User: The target is the bacterial UPF0251 protein DCR97_04250: MSRPKKGRCCQVTPHAIYFKPRGIPLVELQEMDLEIDEVEALRLADYEGLYHEEAASRMGVSRATFGRIVGGARRKVAQAIIGGMALRIETRSHNNGEEE

The starting minibinder is: HNRENKELLLDREIINAGEEAVKFLVHVTIANYLGIPVKELMKKIKQGEYPVLDVPEEGEKSDVVVHDNKKYEIVLEKKKDGTYILRIYRYKQ

Predicted starting complex, target first:
Amino acid sequence: MSRPKKGRCCQVTPHAIYFKPRGIPLVELQEMDLEIDEVEALRLADYEGLYHEEAASRMGVSRATFGRIVGGARRKVAQAIIGGMALRIETRSHNNGEEE
Amino acid sequence: HNRENKELLLDREIINAGEEAVKFLVHVTIANYLGIPVKELMKKIKQGEYPVLDVPEEGEKSDVVVHDNKKYEIVLEKKKDGTYILRIYRYKQ
Repeated sequence: MSRPKKGRCCQVTPHAIYFKPRGIPLVELQEMDLEIDEVEALRLADYEGLYHEEAASRMGVSRATFGRIVGGARRKVAQAIIGGMALRIETRSHNNGEEE
Repeated sequence: HNRENKELLLDREIINAGEEAVKFLVHVTIANYLGIPVKELMKKIKQGEYPVLDVPEEGEKSDVVVHDNKKYEIVLEKKKDGTYILRIYRYKQ
């Protein structure tokens, strides 16, 4: 492992995943933040293919609330991609920022 | 001028991401450019209609997707520092 420590020059935090246009410093980009519950909603609805009722149950929210979360998450992702924004994905961990 | 046959749609880096997050980002991005729901994209991949774009362990991998008479090239590269580069091109028809 010879990867240097990421520092202030990148302004990237080690606890977040970034998906950004290449060649533009992060400080010059608009940033769209995707929260951990938004990531989970996308995973349940879009990757696992669950209907909203079951996905909502797994997240401990109402079906209406799940619909708002996943709809907002989908809009954020599309806006970041189309709008040339940096997409920042918050990872929640006691010690690690990586998702599995 | 020798690249006038295809247009670069996206050139992004993915930082601090493990393999599963990279797959997620690649798939949502492709679905956005194809104009279909991510769930539909995943179904087509499972059915063998679209390629499974494997995350490379090093270097570059690419694949071609044809959707609605439009042809796209998807290029995913893993750099030595663990950063990934995603590029998407669309061919002019």

Where do they meet?

Expert: The binder's first strand pairs with the target's Tyr18 to Arg22 stretch, while its two helices cover a surface including target Phe19, Tyr47 and Ile81. All structures and binding effects here are computed, not measured.

User: What do the binder substitutions p.Arg12Glu, p.Glu13Asp and p.Leu25Phe do?

Expert: Arg12 hydrogen-bonds to the target backbone, Glu13 salt-bridges target Lys20, and Leu25 touches target Phe19. This mutant ranks far worse, with no reliable pose. Glu12 cannot donate arginine's hydrogen bonds, which may contribute.

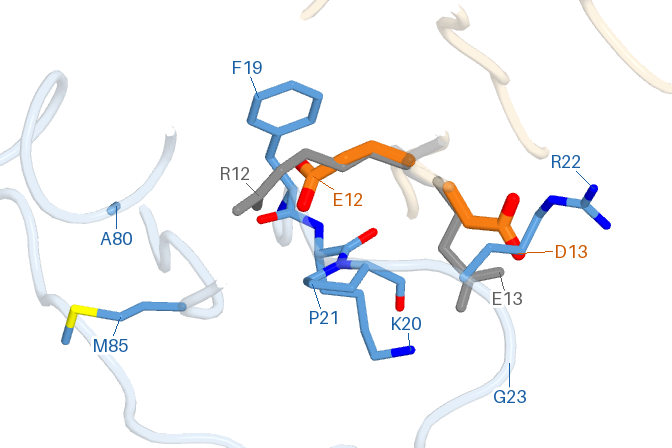
p.Arg12Glu and p.Glu13Asp overlaid on the parent pose near target Phe19 and Lys20, with old side chains gray, new ones orange and target residues blue. These views use one predicted model apiece and draw its polar contacts as dashes; some don't hold up in repeat predictions, and the text doesn't count them.

User: What about p.Arg12Trp, p.His27Ala and p.Ile30Leu?

Expert: Arg12 bonds to the backbone of target Phe19, Ala80 and Met85, His27 bonds to target Tyr47, and Ile30 has no steady contact. Predicted binding is stronger, so this becomes the parent sequence. Trp12 lies against target Phe19, Pro21 and Ile81, plausibly suiting that nonpolar patch. Ala27 and Leu30 lack steady contacts, but binder Glu20 now hydrogen-bonds to target Tyr47.

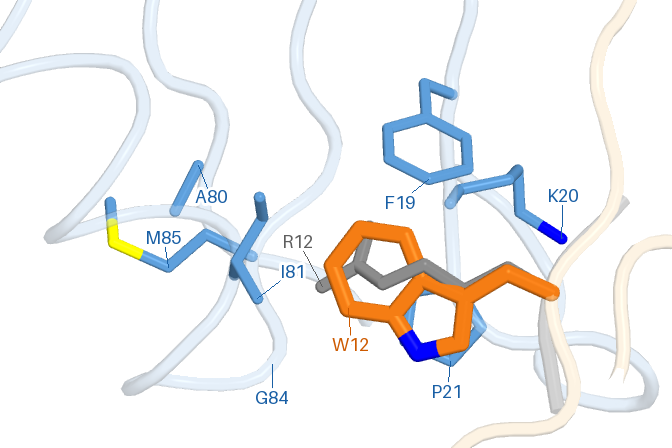
p.Arg12Trp beside target Phe19, Pro21 and Ile81.

User: And p.Glu13Gln, p.Asn16Pro, p.Ala17Trp and p.Lys46Ile?

Expert: The original residues contact target Lys20, Ala16, Ile17 and Tyr47, respectively. The calculation strongly disfavors the mutant and cannot place it confidently. Proline and tryptophan might distort the binder's loop.

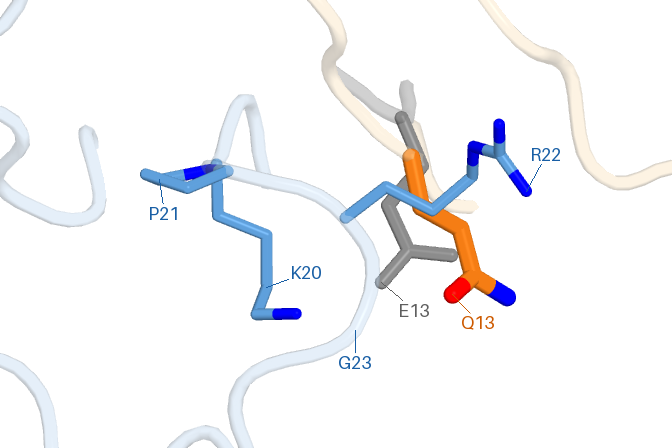
p.Glu13Gln overlaid near target Lys20 and Arg22.

User: How about p.Ile15Met, p.Glu20Ser, p.Leu25Glu and p.Lys39Arg?

Expert: In order, the parent residues meet target Tyr18, Tyr47, Phe19 and Gly49. Predicted binding is much weaker, with no trustworthy pose. Burying Glu25's charge against nonpolar side chains could be costly.

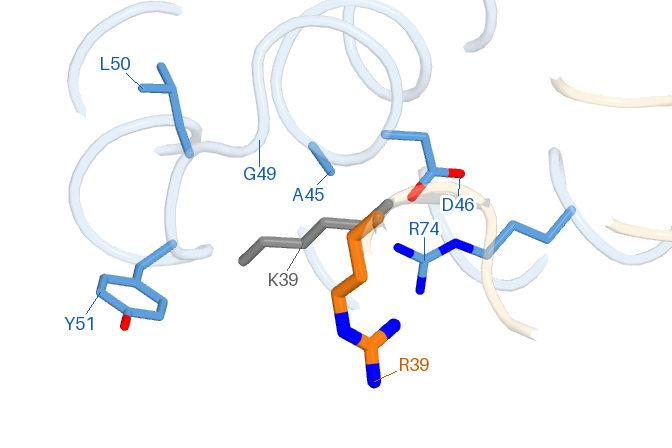
p.Lys39Arg overlaid near target Gly49 and Tyr51.

User: What happens with p.Ile14Lys, p.Phe24Leu and p.Lys39Arg?

Expert: Ile14 touches target Phe19, Phe24 covers target Leu42 and Tyr47, and Lys39 bonds to target Gly49. By the model, binding is far less likely. The pose is unresolved, but Lys14 may put charge where a hydrophobic residue fits.

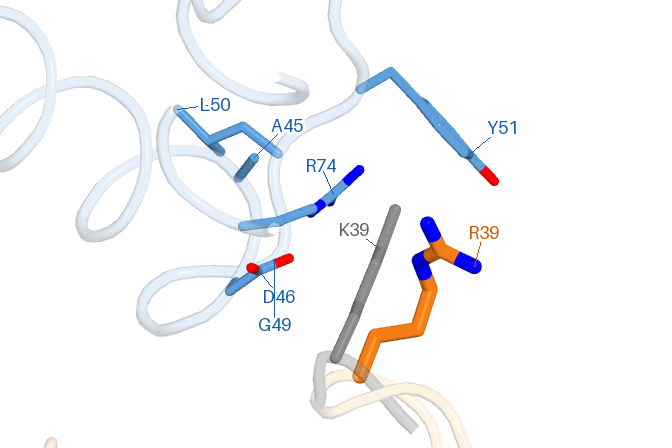
p.Lys39Arg overlaid near target Asp46 and Gly49.

User: And p.Asp11Lys, p.Ile14Lys, p.Phe24Tyr and p.Val28Ala?

Expert: Asp11 salt-bridges target Arg22, Ile14 and Phe24 meet target Phe19 and Tyr47, and Val28 grazes target Val77. The set is expected to hurt greatly, and no dependable pose emerges. Lys11 might repel the arginine.

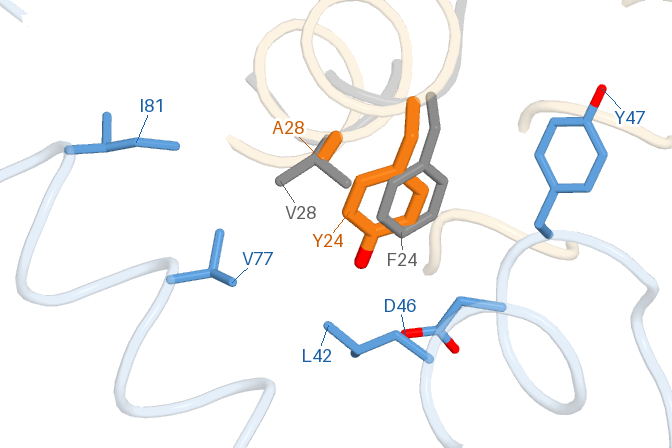
p.Phe24Tyr and p.Val28Ala overlaid near target Tyr47 and Val77.

User: What about p.Trp12Phe, p.Leu41Ile, p.Ile45Leu and p.Lys46Glu?

Expert: Trp12 spans target Phe19 and Ile81, Lys46 bonds to target Tyr47's backbone, and the others lack steady contacts. The ranking is essentially unchanged, so the parent sequence stays. Phe12 still covers target Phe19, Lys20 and Pro21, suggesting a smaller ring can serve.

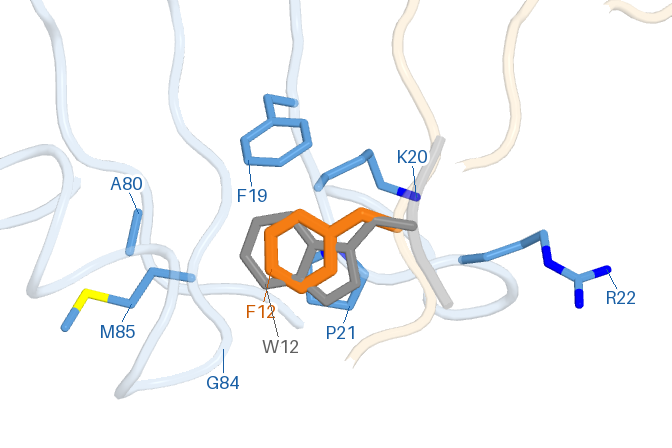
p.Trp12Phe beside target Phe19 and Pro21.

User: How do p.Leu10Lys, p.Ile14Met, p.Ala17Glu and p.Lys23Asn fare?

Expert: Ile14 and Ala17 rest on target Phe19 and Ile17, while Leu10 and Lys23 brush target Ile81 and Tyr47. The mutant ranks far worse and lacks a reliable pose. New charges beside the target's isoleucines may be responsible.

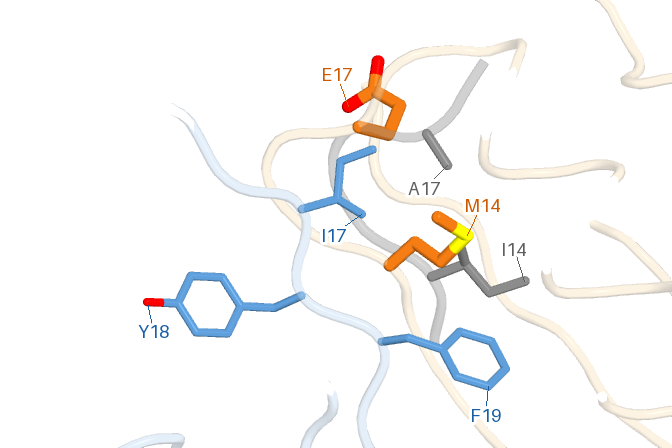
p.Ile14Met and p.Ala17Glu near target Ile17 and Phe19.

User: And p.Asp11Leu, p.Asn16Glu and p.Lys39Phe?

Expert: Asp11 pairs with target Arg22, while Asn16 and Lys39 bond to the target backbone at Ala16 and Gly49. Predicted binding weakens sharply, leaving the placement uncertain. Losing Asp11's salt bridge is one possible cause.

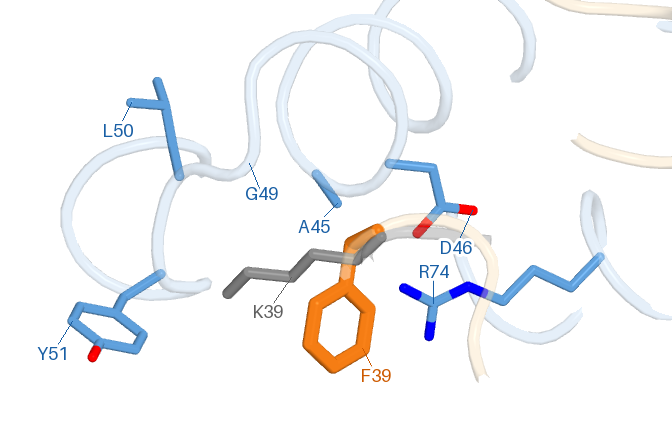
p.Lys39Phe overlaid near target Gly49 and Tyr51.

User: What about p.Leu10Thr, p.Glu13Met, p.Asn32Phe and p.Lys39Glu?

Expert: Leu10 and Asn32 skim target Ile81, Glu13 pairs with target Lys20, and Lys39 meets target Gly49. The calculation heavily disfavors this mutant. Phe32 gains packing against target Ile81 and Ile82, but Thr10 loses contact. Met13 keeps the backbone bond without the salt bridge, and Glu39 approaches target Asp46, so poorer charge matching probably contributes.

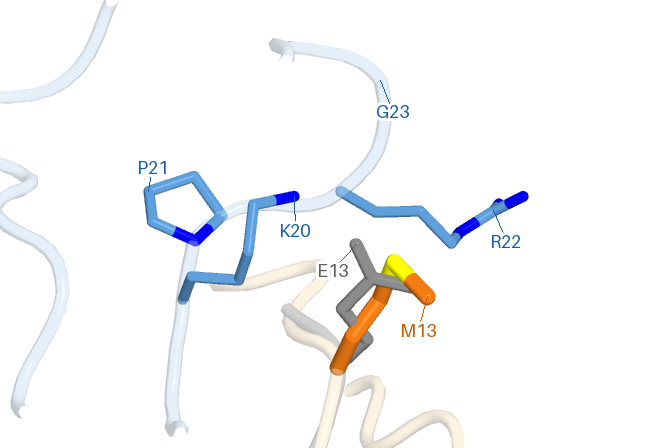
p.Glu13Met beside target Lys20 and Arg22.

User: And p.Ala21Asp, p.Phe24Leu, p.Ala31Arg and p.Pro51Asn?

Expert: Ala21 grazes target Ile17, Phe24 covers target Leu42, Asp46 and Tyr47, and Ala31 and Pro51 lack steady contacts. The mutant ranks better and becomes the parent sequence. Asp21 meets target Ile17, Leu24 meets target Arg43 and Tyr47, and Asn51 stays unengaged. Arg31 salt-bridges target Asp46, which may outweigh repulsion from nearby target Arg74, though no substitution is isolated.

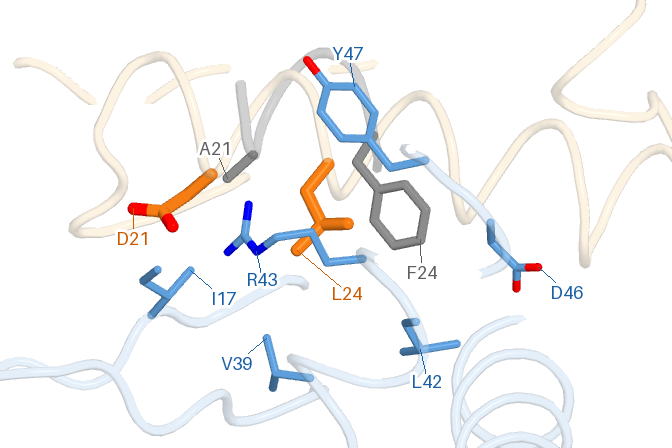
p.Phe24Leu and p.Ala21Asp near target Ile17, Arg43 and Tyr47.

User: What do p.Leu25Phe, p.Arg31Leu and p.Lys39Phe do?

Expert: Leu25 touches target Phe19 and Ile89, Arg31 pairs with target Asp46, and Lys39 now meets target Tyr51. The model finds binding less likely. Phe25 also reaches target Ile17, but Phe39 loses contact and Leu31 cannot form the salt bridge, a plausible cost.

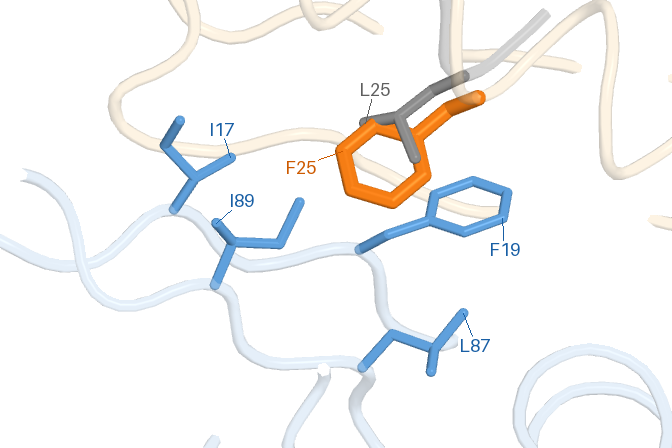
p.Leu25Phe among target Ile17, Phe19 and Ile89.

User: How about p.Glu13Tyr, p.Ala17Tyr, p.Ala27Val and p.Arg31Asn?

Expert: Glu13 and Arg31 salt-bridge target Lys20 and Asp46, and the alanines touch target Ile17 and Tyr47. Predicted binding is far weaker, without a convincing pose. Both lost charge pairs and crowding could contribute.

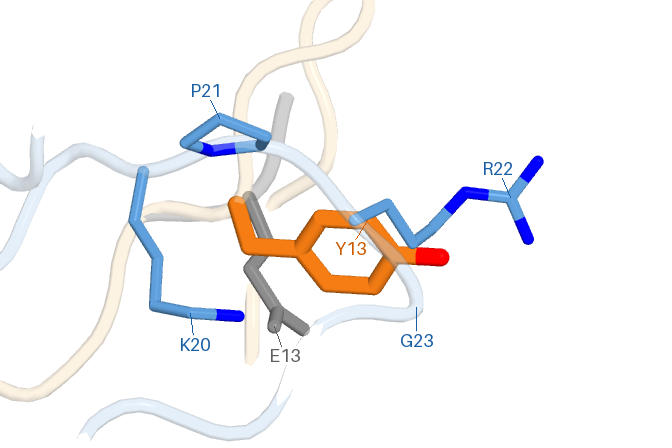
p.Glu13Tyr overlaid near target Lys20 and Arg22.

User: And p.Glu13Ala, p.Leu24Phe, p.Leu25Gly and p.Val28His?

Expert: The parent residues contact target Lys20, Tyr47, Phe19 and Val77, respectively. This mutant ranks much worse and cannot be placed reliably. Gly25 may both remove packing and destabilize the binder's first helix.

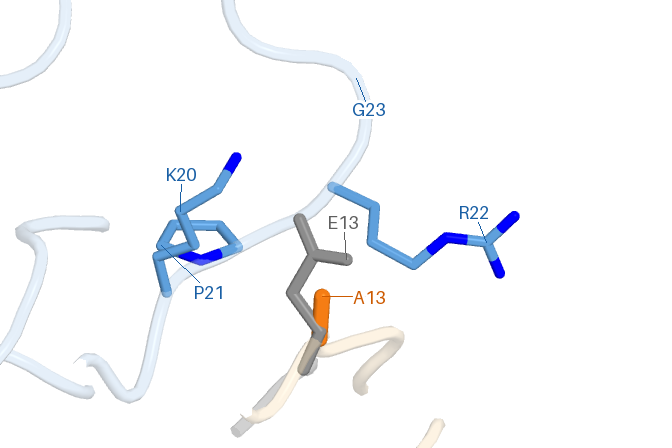
p.Glu13Ala near target Lys20 and Arg22.

User: What about p.Glu13Asp, p.Leu25Phe, p.Arg31Met and p.Leu53Gln?

Expert: The first three positions meet target Lys20, Phe19 and Asp46, while Leu53 brushes target Tyr47. Together the substitutions are expected to hurt. Asp13 keeps its salt bridge, Phe25 adds target Ile17 and Gln53 remains peripheral, so Met31's missing charge is a likely factor.

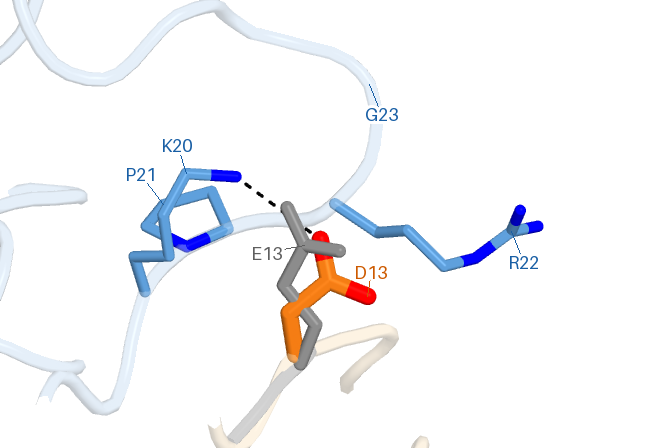
p.Glu13Asp beside target Lys20 and Arg22.

User: How do p.Trp12Val, p.Ile14Leu and p.Glu20Leu fare?

Expert: Trp12 covers target Phe19 to Pro21, Ala80 and Ile81. Ile14 touches target Phe19, and Glu20 grazes target Tyr47. The mutant is strongly disfavored by the calculation. Leu14 keeps its contact and Leu20 has none that persists. Val12 reaches only target Phe19 and Lys20, probably underfilling the patch.

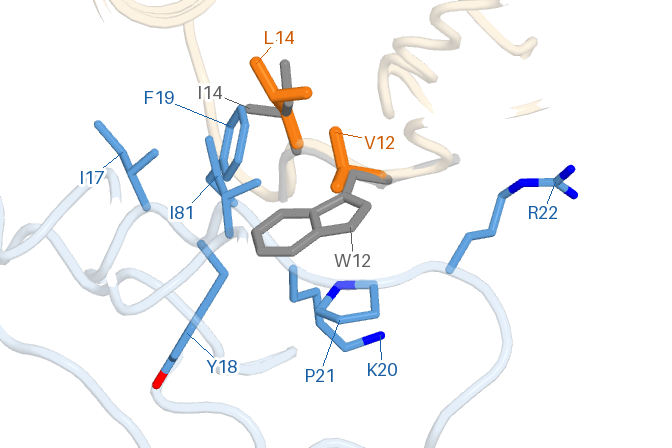
p.Trp12Val and p.Ile14Leu near target Phe19, Pro21 and Ile81.

User: And p.Leu10Ile, p.Arg31His and p.Met42Arg?

Expert: The parent residues meet target Ile81, Asp46 and Tyr47, in that order. Predicted binding is weaker. Ile10's contact loosens, and Arg42 shifts to target Glu48. His31 touches target Asp46 without a salt bridge, again suggesting that charge matters there.

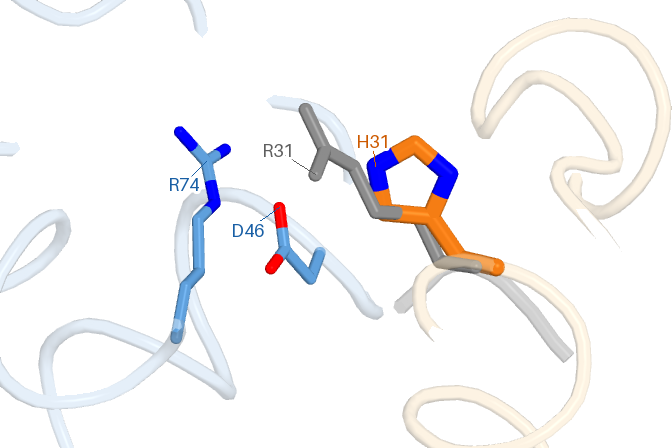
p.Arg31His beside target Asp46 and Arg74.

User: Which design ranks best overall?

Expert: The one carrying p.Arg12Trp, p.Ala21Asp, p.Phe24Leu, p.His27Ala, p.Ile30Leu, p.Ala31Arg and p.Pro51Asn. It ranks far better than the start, with a confidently predicted interface: HNRENKELLLDWEIINAGEEDVKLLVAVTLRNYLGIPVKELMKKIKQGEYNVLDVPEEGEKSDVVVHDNKKYEIVLEKKKDGTYILRIYRYKQ

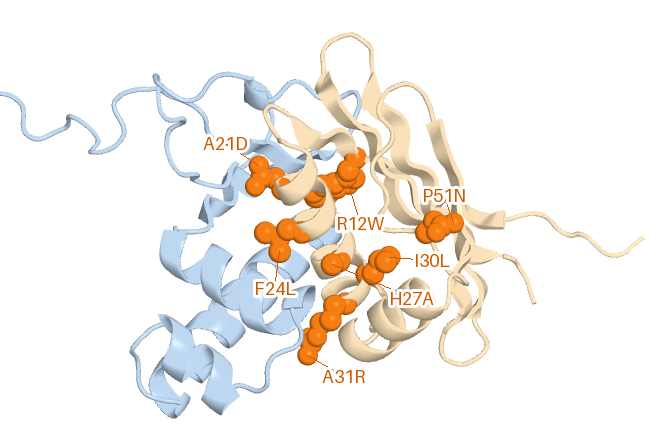
The final complex, with the target pale blue, the binder pale orange and changed side chains as orange spheres.

User: What does this target want from a binder?

Expert: The predictions favor a paired strand with acidic residues at binder positions 11 and 13 facing target Arg22 and Lys20, an aromatic ring at 12, and hydrophobic residues at 14 and 25 against target Phe19. They also favor a small residue at 17, nonpolar packing from 24 and 42 on target Tyr47, and arginine at 31 opposite target Asp46.

They disfavor mutants that remove those salt bridges, shrink position 12 to valine, or put charge at 14, 17 or 25. Because the substitutions come in groups, each preference remains an inference.